The target was an Sm domain-containing protein from Methanomicrobia, or possibly one domain of it.

Target sequence: MTDDKKEAEAGNENREEDGGKPRMPQFLPKLRGQQVMVRLNDGRPLTGRLIAYNAYEIVLESGPKTFLIFKHSIASIEVPKGILD

The site spanned a short helix carrying Pro29 and Lys30, the nearby Arg32, a strand surface around Ile51, Val59 and Glu61, and adjoining loops. The binder was an antibody Fv.

Starting sequences: VH: EVQLQESGPSLVKPSQTLSLTCSVTGDSVTSNVWSWIRKFPGNKLEYMGYISARGYLNYHPSLKSRISITRDTSKNQYYLQLNSVTTEDTATYYCARDFFDYWGQGTSVTVSS VL: DIVLTQSPATLSVTPGDSVSLSCRASQSIDDVLHWYQQKSHESPRLLIKYAKKLLSGIPSRFSGSGSGTDFTLSINSVETEDFGMYFCQQDYTNLFTFGGGTKLEIK

This is the structural model for those sequences.
């Protein structure tokens, strides 16, 4: 768990200079401002507007509350149609 | 439909606080993200900060010690305060919505003694 | 900070000419680059999101291309209403930055 998180961040920041293959695009910038459903690793769904993120966390406004969600606790994010195209 | 209108003084003295108002119609200041952006002489645009629907604040790091963004939900307005201004803060100031799909007309502010 | 460098600073053309405006990022920003137009005495208007996606209501003579660090806004057959300032902007990071602008002016 911790190794994946540390490696992903370090590799993500540097590995895309590597060469012959295109890097995977960063999708979080396209989700800023979007209504999403975040599914946590424990199966709990949270629906809200993604307003900010950094290397480790996202900020989700869900109903009257604001959540700081650690990326490693996220199983998936349901997004609006077409946003990832 | 959505309209944003900036208002405030056109002239501010150095070391004073610049205070601007954005009046919003056609949307609610509690249901979207509301930003301040400025354009310097020479046409350089600078993002300053935003306030989210629930009050989450994001400020440009270079302004963080001097800037405050607030709102008044009963008036459907949000505000910019910029402390300790210098002549380098002379600019046209814009309010903007939703990572910047709608912009106000802008208000020109000169900082001069 | 991600610096966006626009060139040329000024582009003088005759209506009917086709032009290309450049925006270069100091690091890769994938396709997360947006183009704005600002005419004299008007607010900025968003033209293109994500390098290539033309917004509804924007004339089809505008187009965008590029990814990574090099981006282009193209105007096929410039019309008189197109003169003004053009800015690129990135929100790949949470510190949003704009290019210095290109002034499109009548020759």
């Amino acid at each position: 768990m911790t190794d994946d998180k540390k490696e992903a961040e370090a590799g993500n920041e540097n590995r895309e200079e590597d060469g012959g293959k295109p890097r995977m695009p960063q999708f979080l910038p396209k989700l800023r401002g979007q209504q999403v459903m975040v599914r946590l690793n424990d199966g709990r769904p949270l629906t809200g507007r993604l307003i900010a993120y950094n290397a480790y966390e996202i900020v989700l406004e869900s109903g009257p509350k604001t959540f700081l969600i650690f990326k490693h606790s996220i199983a998936s994010i349901e997004v609006p149609k077409g946003i990832l195209d | 439909e959505v309209q944003l209108q900036e208002s405030g003084p056109s002239l501010v003295k150095p070391s004073q606080t610049l205070s601007l108002t954005c009046s919003v119609t056609g949307d609610s200041v509690t249901s979207n993200v509301w930003s301040w952006i400025r354009k310097f002489p020479g046409n350089k645009l600078e993002y300053m900060g935003y306030i989210s629907a629930r009050g989450y604040l994001n400020y440009h790091p270079s302004l963080k010690s001097r800037i405050s963004i607030t709102r008044d939900t009963s008036k459907n307005q949000y505000y910019l305060q910029l402390n300790s201004v210098t002549t380098e803060d002379t600019a046209t100031y814009y309010c903007a919505r939703d990572f910047f799909d709608y912009w106000g007309q802008g208000t020109s502010v000169t900082v001069s003694s | 900070d991600i610096v966006l460098t626009q060139s040329p600073a000024t582009l003088s053309v005759t209506p009917g000419d086709s032009v290309s405006l450049s925006c270069r990022a100091s690091q890769s920003i994938d396709d997360v680059l947006h183009w704005y137009q600002q005419k004299s005495h008007e607010s900025p208007r968003l033209l293109i999101k994500y390098a290539k996606k033309l917004l509804s209501g924007i004339p089809s003579r505008f187009s965008g291309s590029g990814s990574g660090t090099d981006f282009t806004l193209s105007i096929n057959s410039v019309e008189t209403e197109d003169f003004g300032m053009y800015f690129c902007q990135q929100d790949y990071t949470n510190l949003f930055t704009f290019g210095g602008g290109t002034k499109l002016e009548i020759k």

H: and L: mark heavy- and light-chain residues, numbered sequentially along each chain; unprefixed residues belong to the target. All structures and binding outcomes were computed, not measured. Each design was built on the best so far, the incumbent.

## Design 1

With H:Ala53→Lys and H:Tyr56→Ile, the binder was predicted to bind far less avidly than the starting Fv. No reliable pose emerged. In CDR-H2, H:Ala53 had only grazed Glu61, whereas H:Tyr56 had covered Ile51, Ala52 and Val59, a hydrophobic patch that isoleucine may have covered poorly.

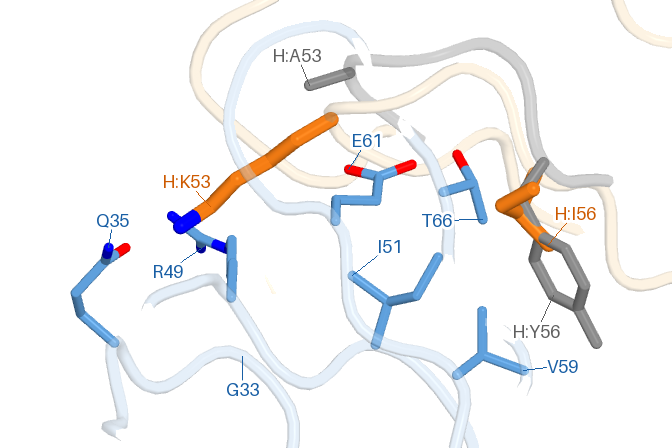
H:Tyr56→Ile and H:Ala53→Lys overlaid on the earlier pose near Ile51, Val59 and Glu61, with old side chains gray, new ones orange and target residues blue. Only one of the repeated predictions is pictured each time, with dashes for its possible hydrogen bonds; the discussion ignores those that don't recur across predictions.

## Design 2

H:Tyr56→Leu, L:Asp31→Glu and L:Phe96→Tyr were flagged as probably much looser than the incumbent. The complex could not be modelled confidently. Besides losing the H:56 ring, this design lengthened the acid paired with Lys30 and added a hydroxyl to the ring against Arg32; any of these could have hurt.

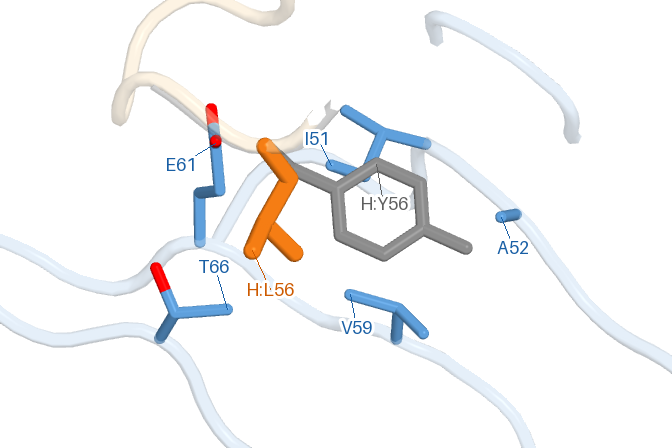
H:Tyr56→Leu overlaid on the earlier pose near Ile51, Ala52 and Val59.

## Design 3

With H:Ser52→Asn, L:Tyr92→Ser and L:Phe96→Tyr installed, the prediction was a greatly inferior binder. Its placement was uncertain. H:Ser52 had nestled against Ile51 while hydrogen-bonding to Glu61, perhaps leaving little room for asparagine. Serine at L:92 removed the CDR-L3 ring that had rested on Gln26 and Pro29.

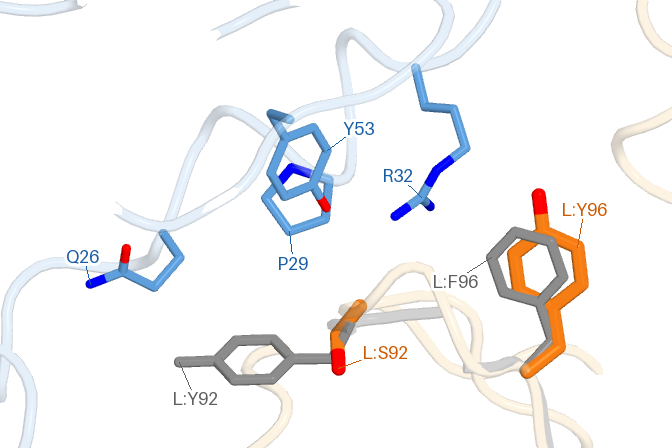
L:Tyr92→Ser and L:Phe96→Tyr overlaid on the earlier pose near Gln26, Pro29 and Arg32.

## Design 4

The binder with H:Tyr50→Lys, L:Asp30→Ser and L:Tyr50→Gly was expected to bind much less avidly than the incumbent. No dependable pose was found. H:Tyr50 had hydrogen-bonded to the Ile51 backbone, L:Asp30 had engaged Pro25 and Gln26, and L:Tyr50 had leaned on Lys30, so both chains plausibly lost support.

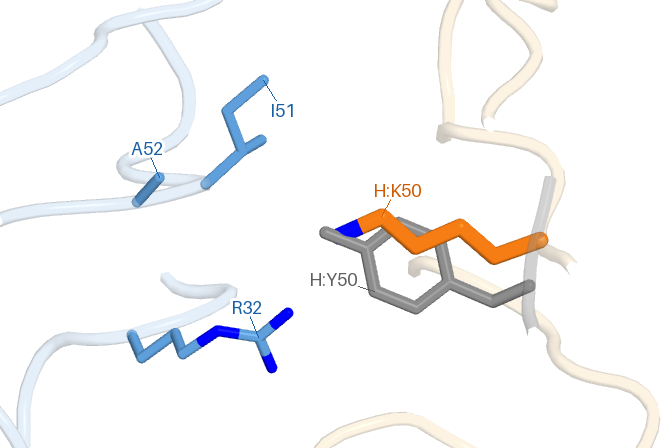
H:Tyr50→Lys beside Arg32, Ile51 and Ala52.

## Design 5

For H:Ser52→Val, H:Asp98→Tyr and L:Asn94→Asp, the forecast was much looser binding than the incumbent's. The pose remained unresolved. Valine lacked the hydroxyl that had bonded to Glu61, and tyrosine lacked the charge that had paired with Arg49. L:Asn94 had bonded to Arg32 and the Tyr53 backbone, but its replacement could not be judged separately.

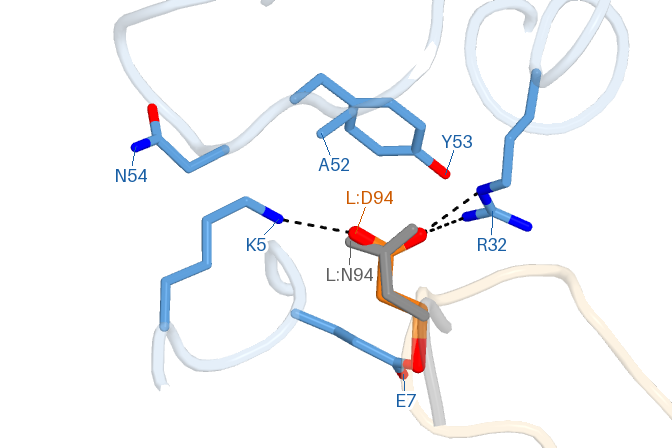
L:Asn94→Asp near Arg32 and Tyr53.

## Design 6

With H:Asn32→Gly and H:Tyr56→Phe installed, the binder was predicted to be roughly equivalent, and the incumbent stayed. Glycine lost the CDR-H1 hydrogen bond to Arg49, while phenylalanine still covered Ile51, Ala52 and Val59. Neither that bond nor the H:56 hydroxyl appeared essential.

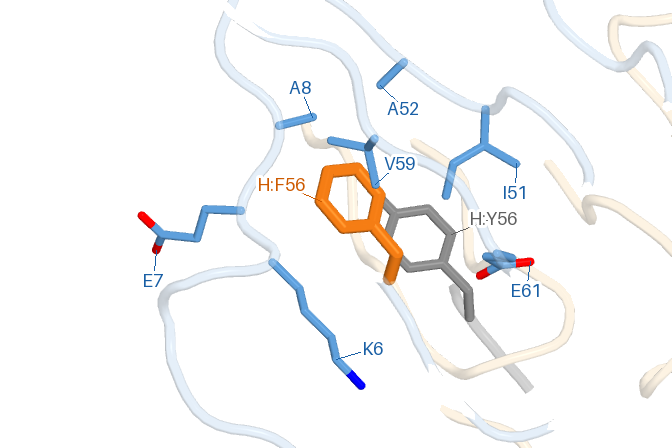
H:Tyr56→Phe beside Ile51, Ala52 and Val59.

## Design 7

The binder with H:Tyr56→Phe, H:Asp101→Ser and L:Tyr92→Phe was expected to bind more avidly than the incumbent, and all three replacements were carried forward. Both rings kept their packing, and L:92 retained its backbone hydrogen bond to Tyr53. H:101, in CDR-H3, made no stable target contact before or after. The contacts did not explain the gain.

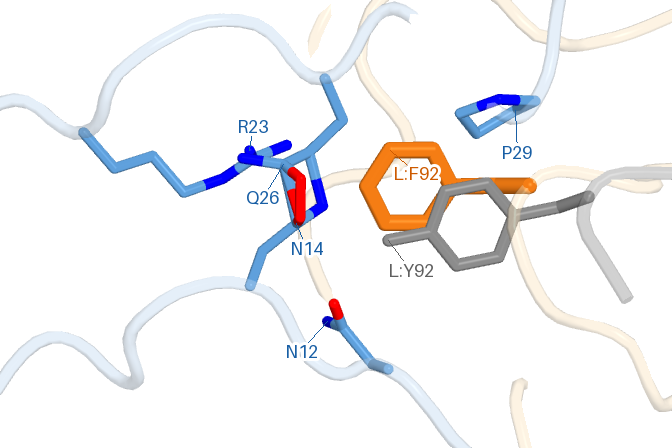
L:Tyr92→Phe beside Gln26 and Pro29.

## Design 8

H:Ser52→Gly, L:Ser28→Arg and L:Thr93→Ile were flagged as probably looser than the new incumbent. Glycine only brushed Ile51 and Glu61, L:28 lost a hydrogen bond to Arg23, and L:93 lost its backbone bond to Arg32. The pose shifted, bringing H:Val33 onto Ile51 and the H:Ala53 backbone to Glu61, apparently without making up the losses.

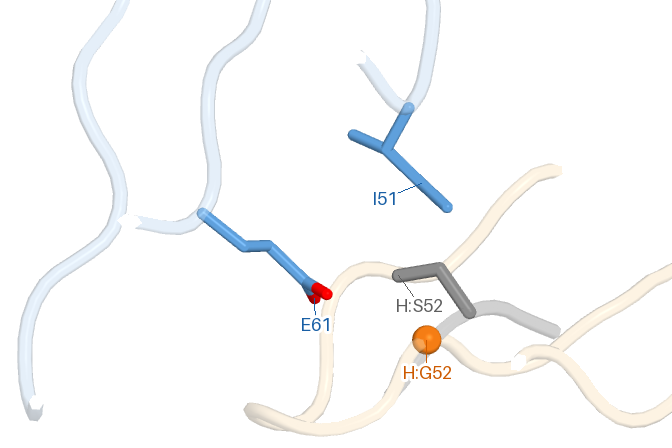
H:Ser52→Gly beside Ile51 and Glu61.

## Design 9

With H:Ala53→Leu and L:Ile29→Leu installed, the prediction was an inferior binder. H:Leu53 gained packing against Arg49 and a backbone hydrogen bond to Glu61, while L:29 made no lasting target contact in either form. The added contacts left the decline unexplained.

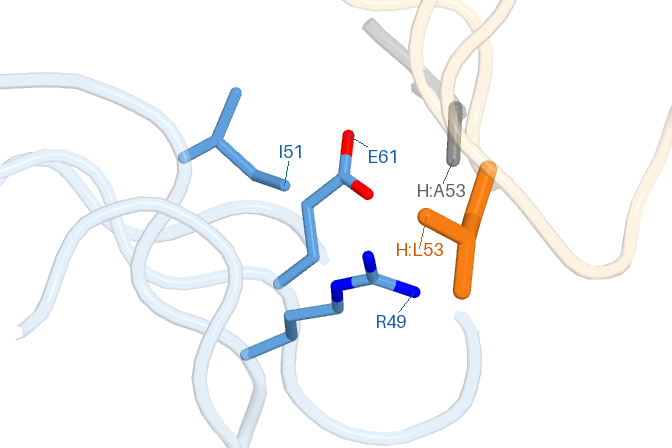
H:Ala53→Leu near Arg49, Ile51 and Glu61.

## Design 10

The binder with L:Asp30→His, L:Val32→Trp and L:Lys53→Tyr was predicted to bind less avidly than the incumbent. It adopted a different pose. L:30 lost its Arg23 salt bridge and Gln26 backbone bond, and L:32 left Pro29 for Arg44, Leu46 and Phe67. L:53 moved from the fringe near Gly82 and Asp85 onto Pro64 and Lys65. Tryptophan may have been too bulky for valine's place against the helix.

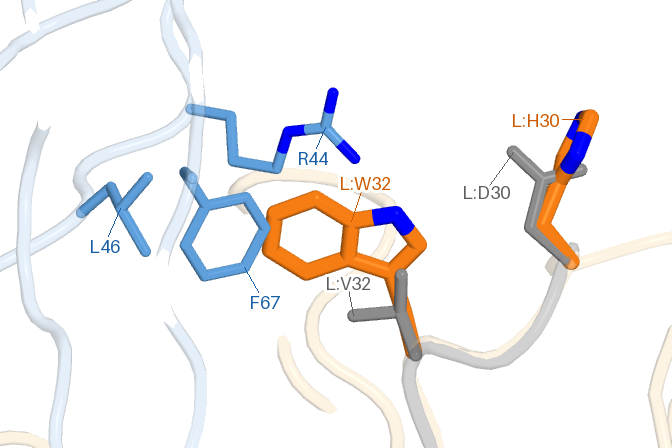
L:Val32→Trp and L:Asp30→His with Arg44, Leu46 and Phe67, the old binder overlaid on the new pose.

## Design 11

For H:Ser52→Thr, H:Phe56→Leu and H:Tyr59→Arg, the forecast was far looser binding than the incumbent's. No convincing complex emerged. H:Tyr59 had made no consistent target contact, so suspicion fell on the lost ring over Val59 and on threonine's extra methyl near Ile51 and Glu61.

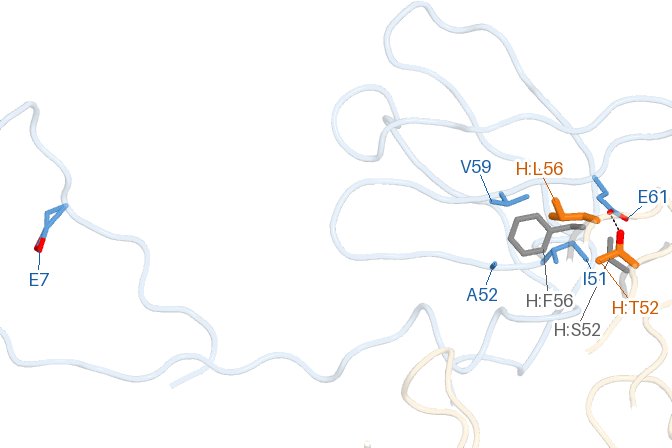
H:Phe56→Leu and H:Ser52→Thr near Ile51, Val59 and Glu61.

## Design 12

With H:Tyr50→Val, H:Phe56→Trp and L:Asn94→Met installed, the binder was predicted to be greatly inferior. It could not be placed reliably. Valine and methionine removed polar groups that had bonded to Ile51, Arg32 and Tyr53. Tryptophan kept H:56 aromatic, though it may have been oversized for the patch.

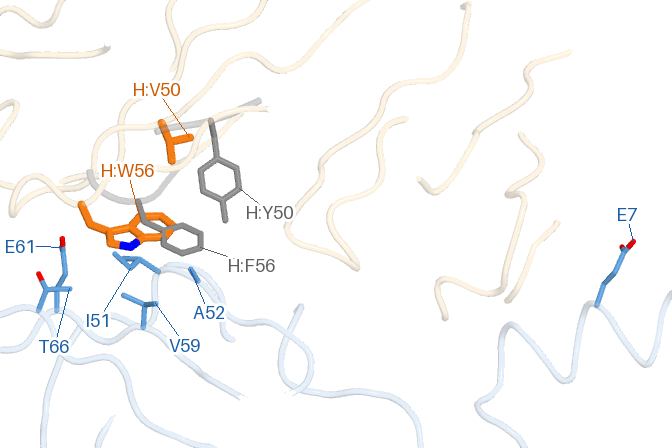
H:Phe56→Trp and H:Tyr50→Val near Ile51, Ala52 and Val59.

## Design 13

The binder with H:Phe56→Gly and H:Leu57→Asn was expected to bind far less avidly than the incumbent. Its pose was indeterminate. Since H:Leu57 had not held the target, stripping the ring from Ile51, Ala52 and Val59 was the likelier cause, although glycine could also have loosened the loop.

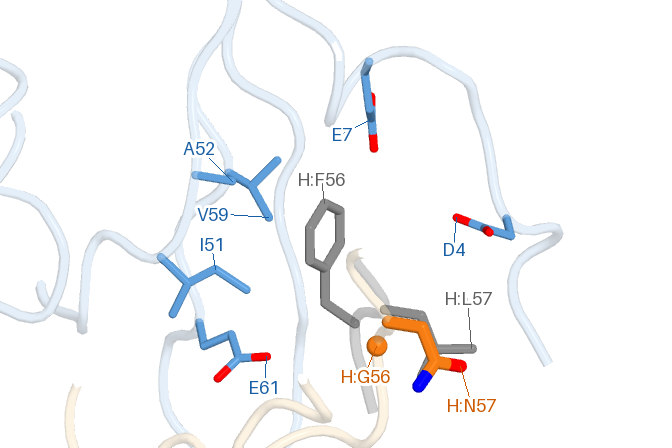
H:Phe56→Gly and H:Leu57→Asn overlaid on the earlier pose near Ile51, Ala52 and Val59.

## Design 14

H:Phe99→Leu, L:Asp30→Gly and L:Asn94→Arg were flagged as probably much looser than the incumbent. No trustworthy pose resulted. The design removed the CDR-H3 ring lying on Arg32 and Gly33 and the acid paired with Arg23. It also put a positive charge beside Arg32, where repulsion seemed likely.

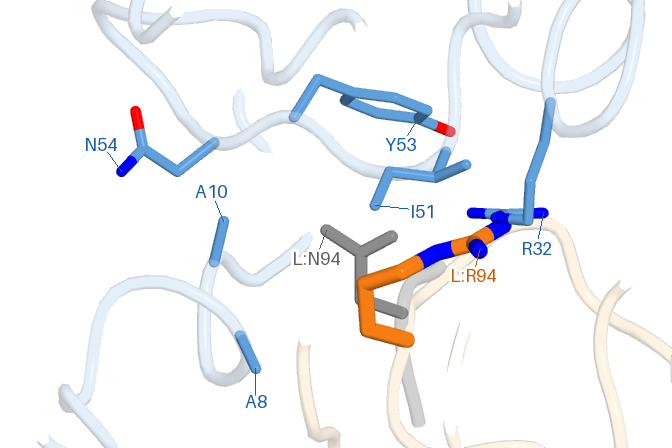
L:Asn94→Arg overlaid on the earlier pose near Arg32 and Tyr53.

## Design 15

With L:Asp30→Arg and L:Tyr50→Gln installed, the prediction was a far inferior binder. The docking was again uncertain. Reversing the charge at L:30 could have turned attraction to Arg23 into repulsion, and glutamine offered no flat ring for the long side chain of Lys30.

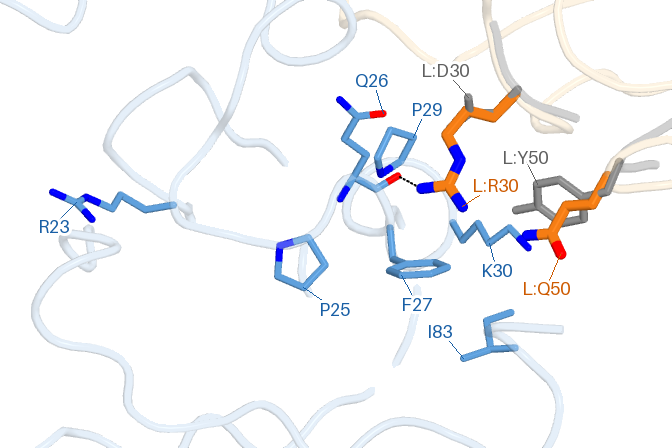
L:Asp30→Arg and L:Tyr50→Gln near Arg23, Gln26 and Lys30.

## Design 16

The binder with H:Phe99→Tyr and L:Asn94→Asp was predicted to bind more avidly than the incumbent, and both replacements were kept. H:Tyr99 still lay on Arg32 and Gly33 and added a hydrogen bond to the Ile51 backbone, presumably through its hydroxyl. In a shifted pose, L:Asp94 only skimmed Arg32 and Tyr53, where asparagine had hydrogen-bonded. Its charge could still have complemented Arg32, so neither replacement earned sole credit.

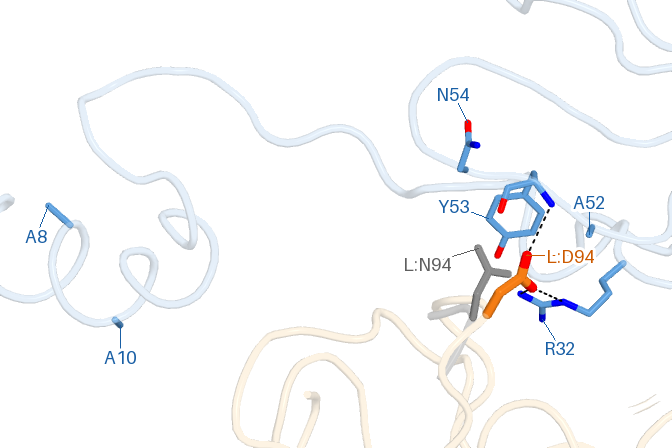
L:Asn94→Asp near Arg32, Tyr53 and Asn54.

## Design 17

For H:Arg54→Asn, H:Phe56→Tyr and L:Phe92→Tyr, the forecast was tighter binding than the incumbent's, and all three were kept. The restored tyrosines made the same contacts as the phenylalanines. H:Asn54 preserved arginine's contacts with Glu61, Gly63 and Pro64, and added hydrogen bonds to Thr66 and the Lys65 backbone. A short amide that both donates and accepts such bonds plausibly suited this loop, though it was not tested alone.

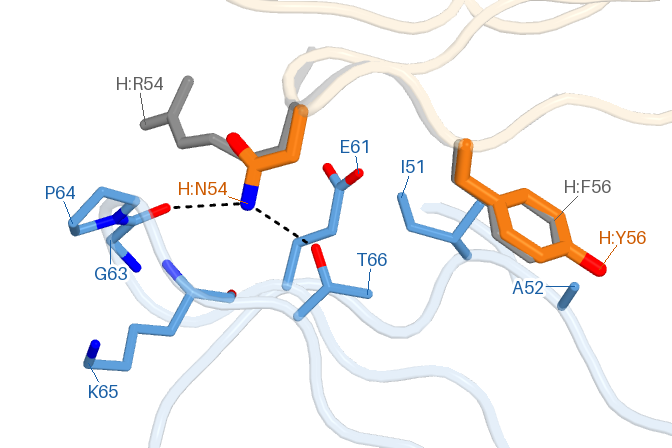
H:Arg54→Asn and H:Phe56→Tyr beside Ile51, Glu61 and the Gly63–Thr66 segment.

## The resulting binder

Design 17 was the best overall, predicted to bind far better than the start, with moderate confidence in its interface. Its net replacements were H:Arg54→Asn, H:Phe99→Tyr, H:Asp101→Ser and L:Asn94→Asp. In this model, L:Asp94 formed a salt bridge with Arg32 and bonded to the Tyr53 backbone.

Final sequences: VH: EVQLQESGPSLVKPSQTLSLTCSVTGDSVTSNVWSWIRKFPGNKLEYMGYISANGYLNYHPSLKSRISITRDTSKNQYYLQLNSVTTEDTATYYCARDYFSYWGQGTSVTVSS VL: DIVLTQSPATLSVTPGDSVSLSCRASQSIDDVLHWYQQKSHESPRLLIKYAKKLLSGIPSRFSGSGSGTDFTLSINSVETEDFGMYFCQQDYTDLFTFGGGTKLEIK

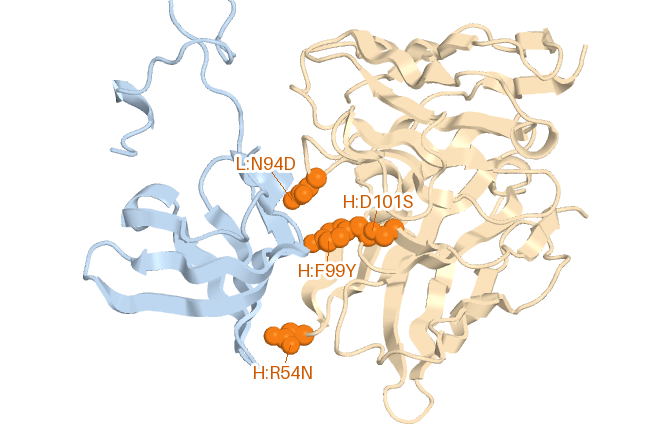
The final complex, with the target pale blue, the binder pale orange and side chains differing from the start as orange spheres.

On the strand surface, the predictions favored tyrosine or phenylalanine at H:56 over Ile51, Ala52 and Val59, supported by H:Tyr50. They also favored a small serine at H:52 for Glu61, asparagine at H:54 for the adjoining loop, and tyrosine at H:99 reaching the Ile51 backbone.

Around the basic helix region, they favored acids and rings: L:Asp91, L:Asp94 and L:Phe96 at Arg32, L:Asp31 and L:Tyr50 at Lys30, and L:Asp30 near Arg23 and Gln26. Pro29 was best served by compact L:Val32 and tyrosine or phenylalanine at L:92.

The predictions disfavored designs that removed these rings, replaced H:Ser52, enlarged H:53 or L:32, or put arginine at L:30 or L:94. Because every design combined replacements, these preferences remained inferences.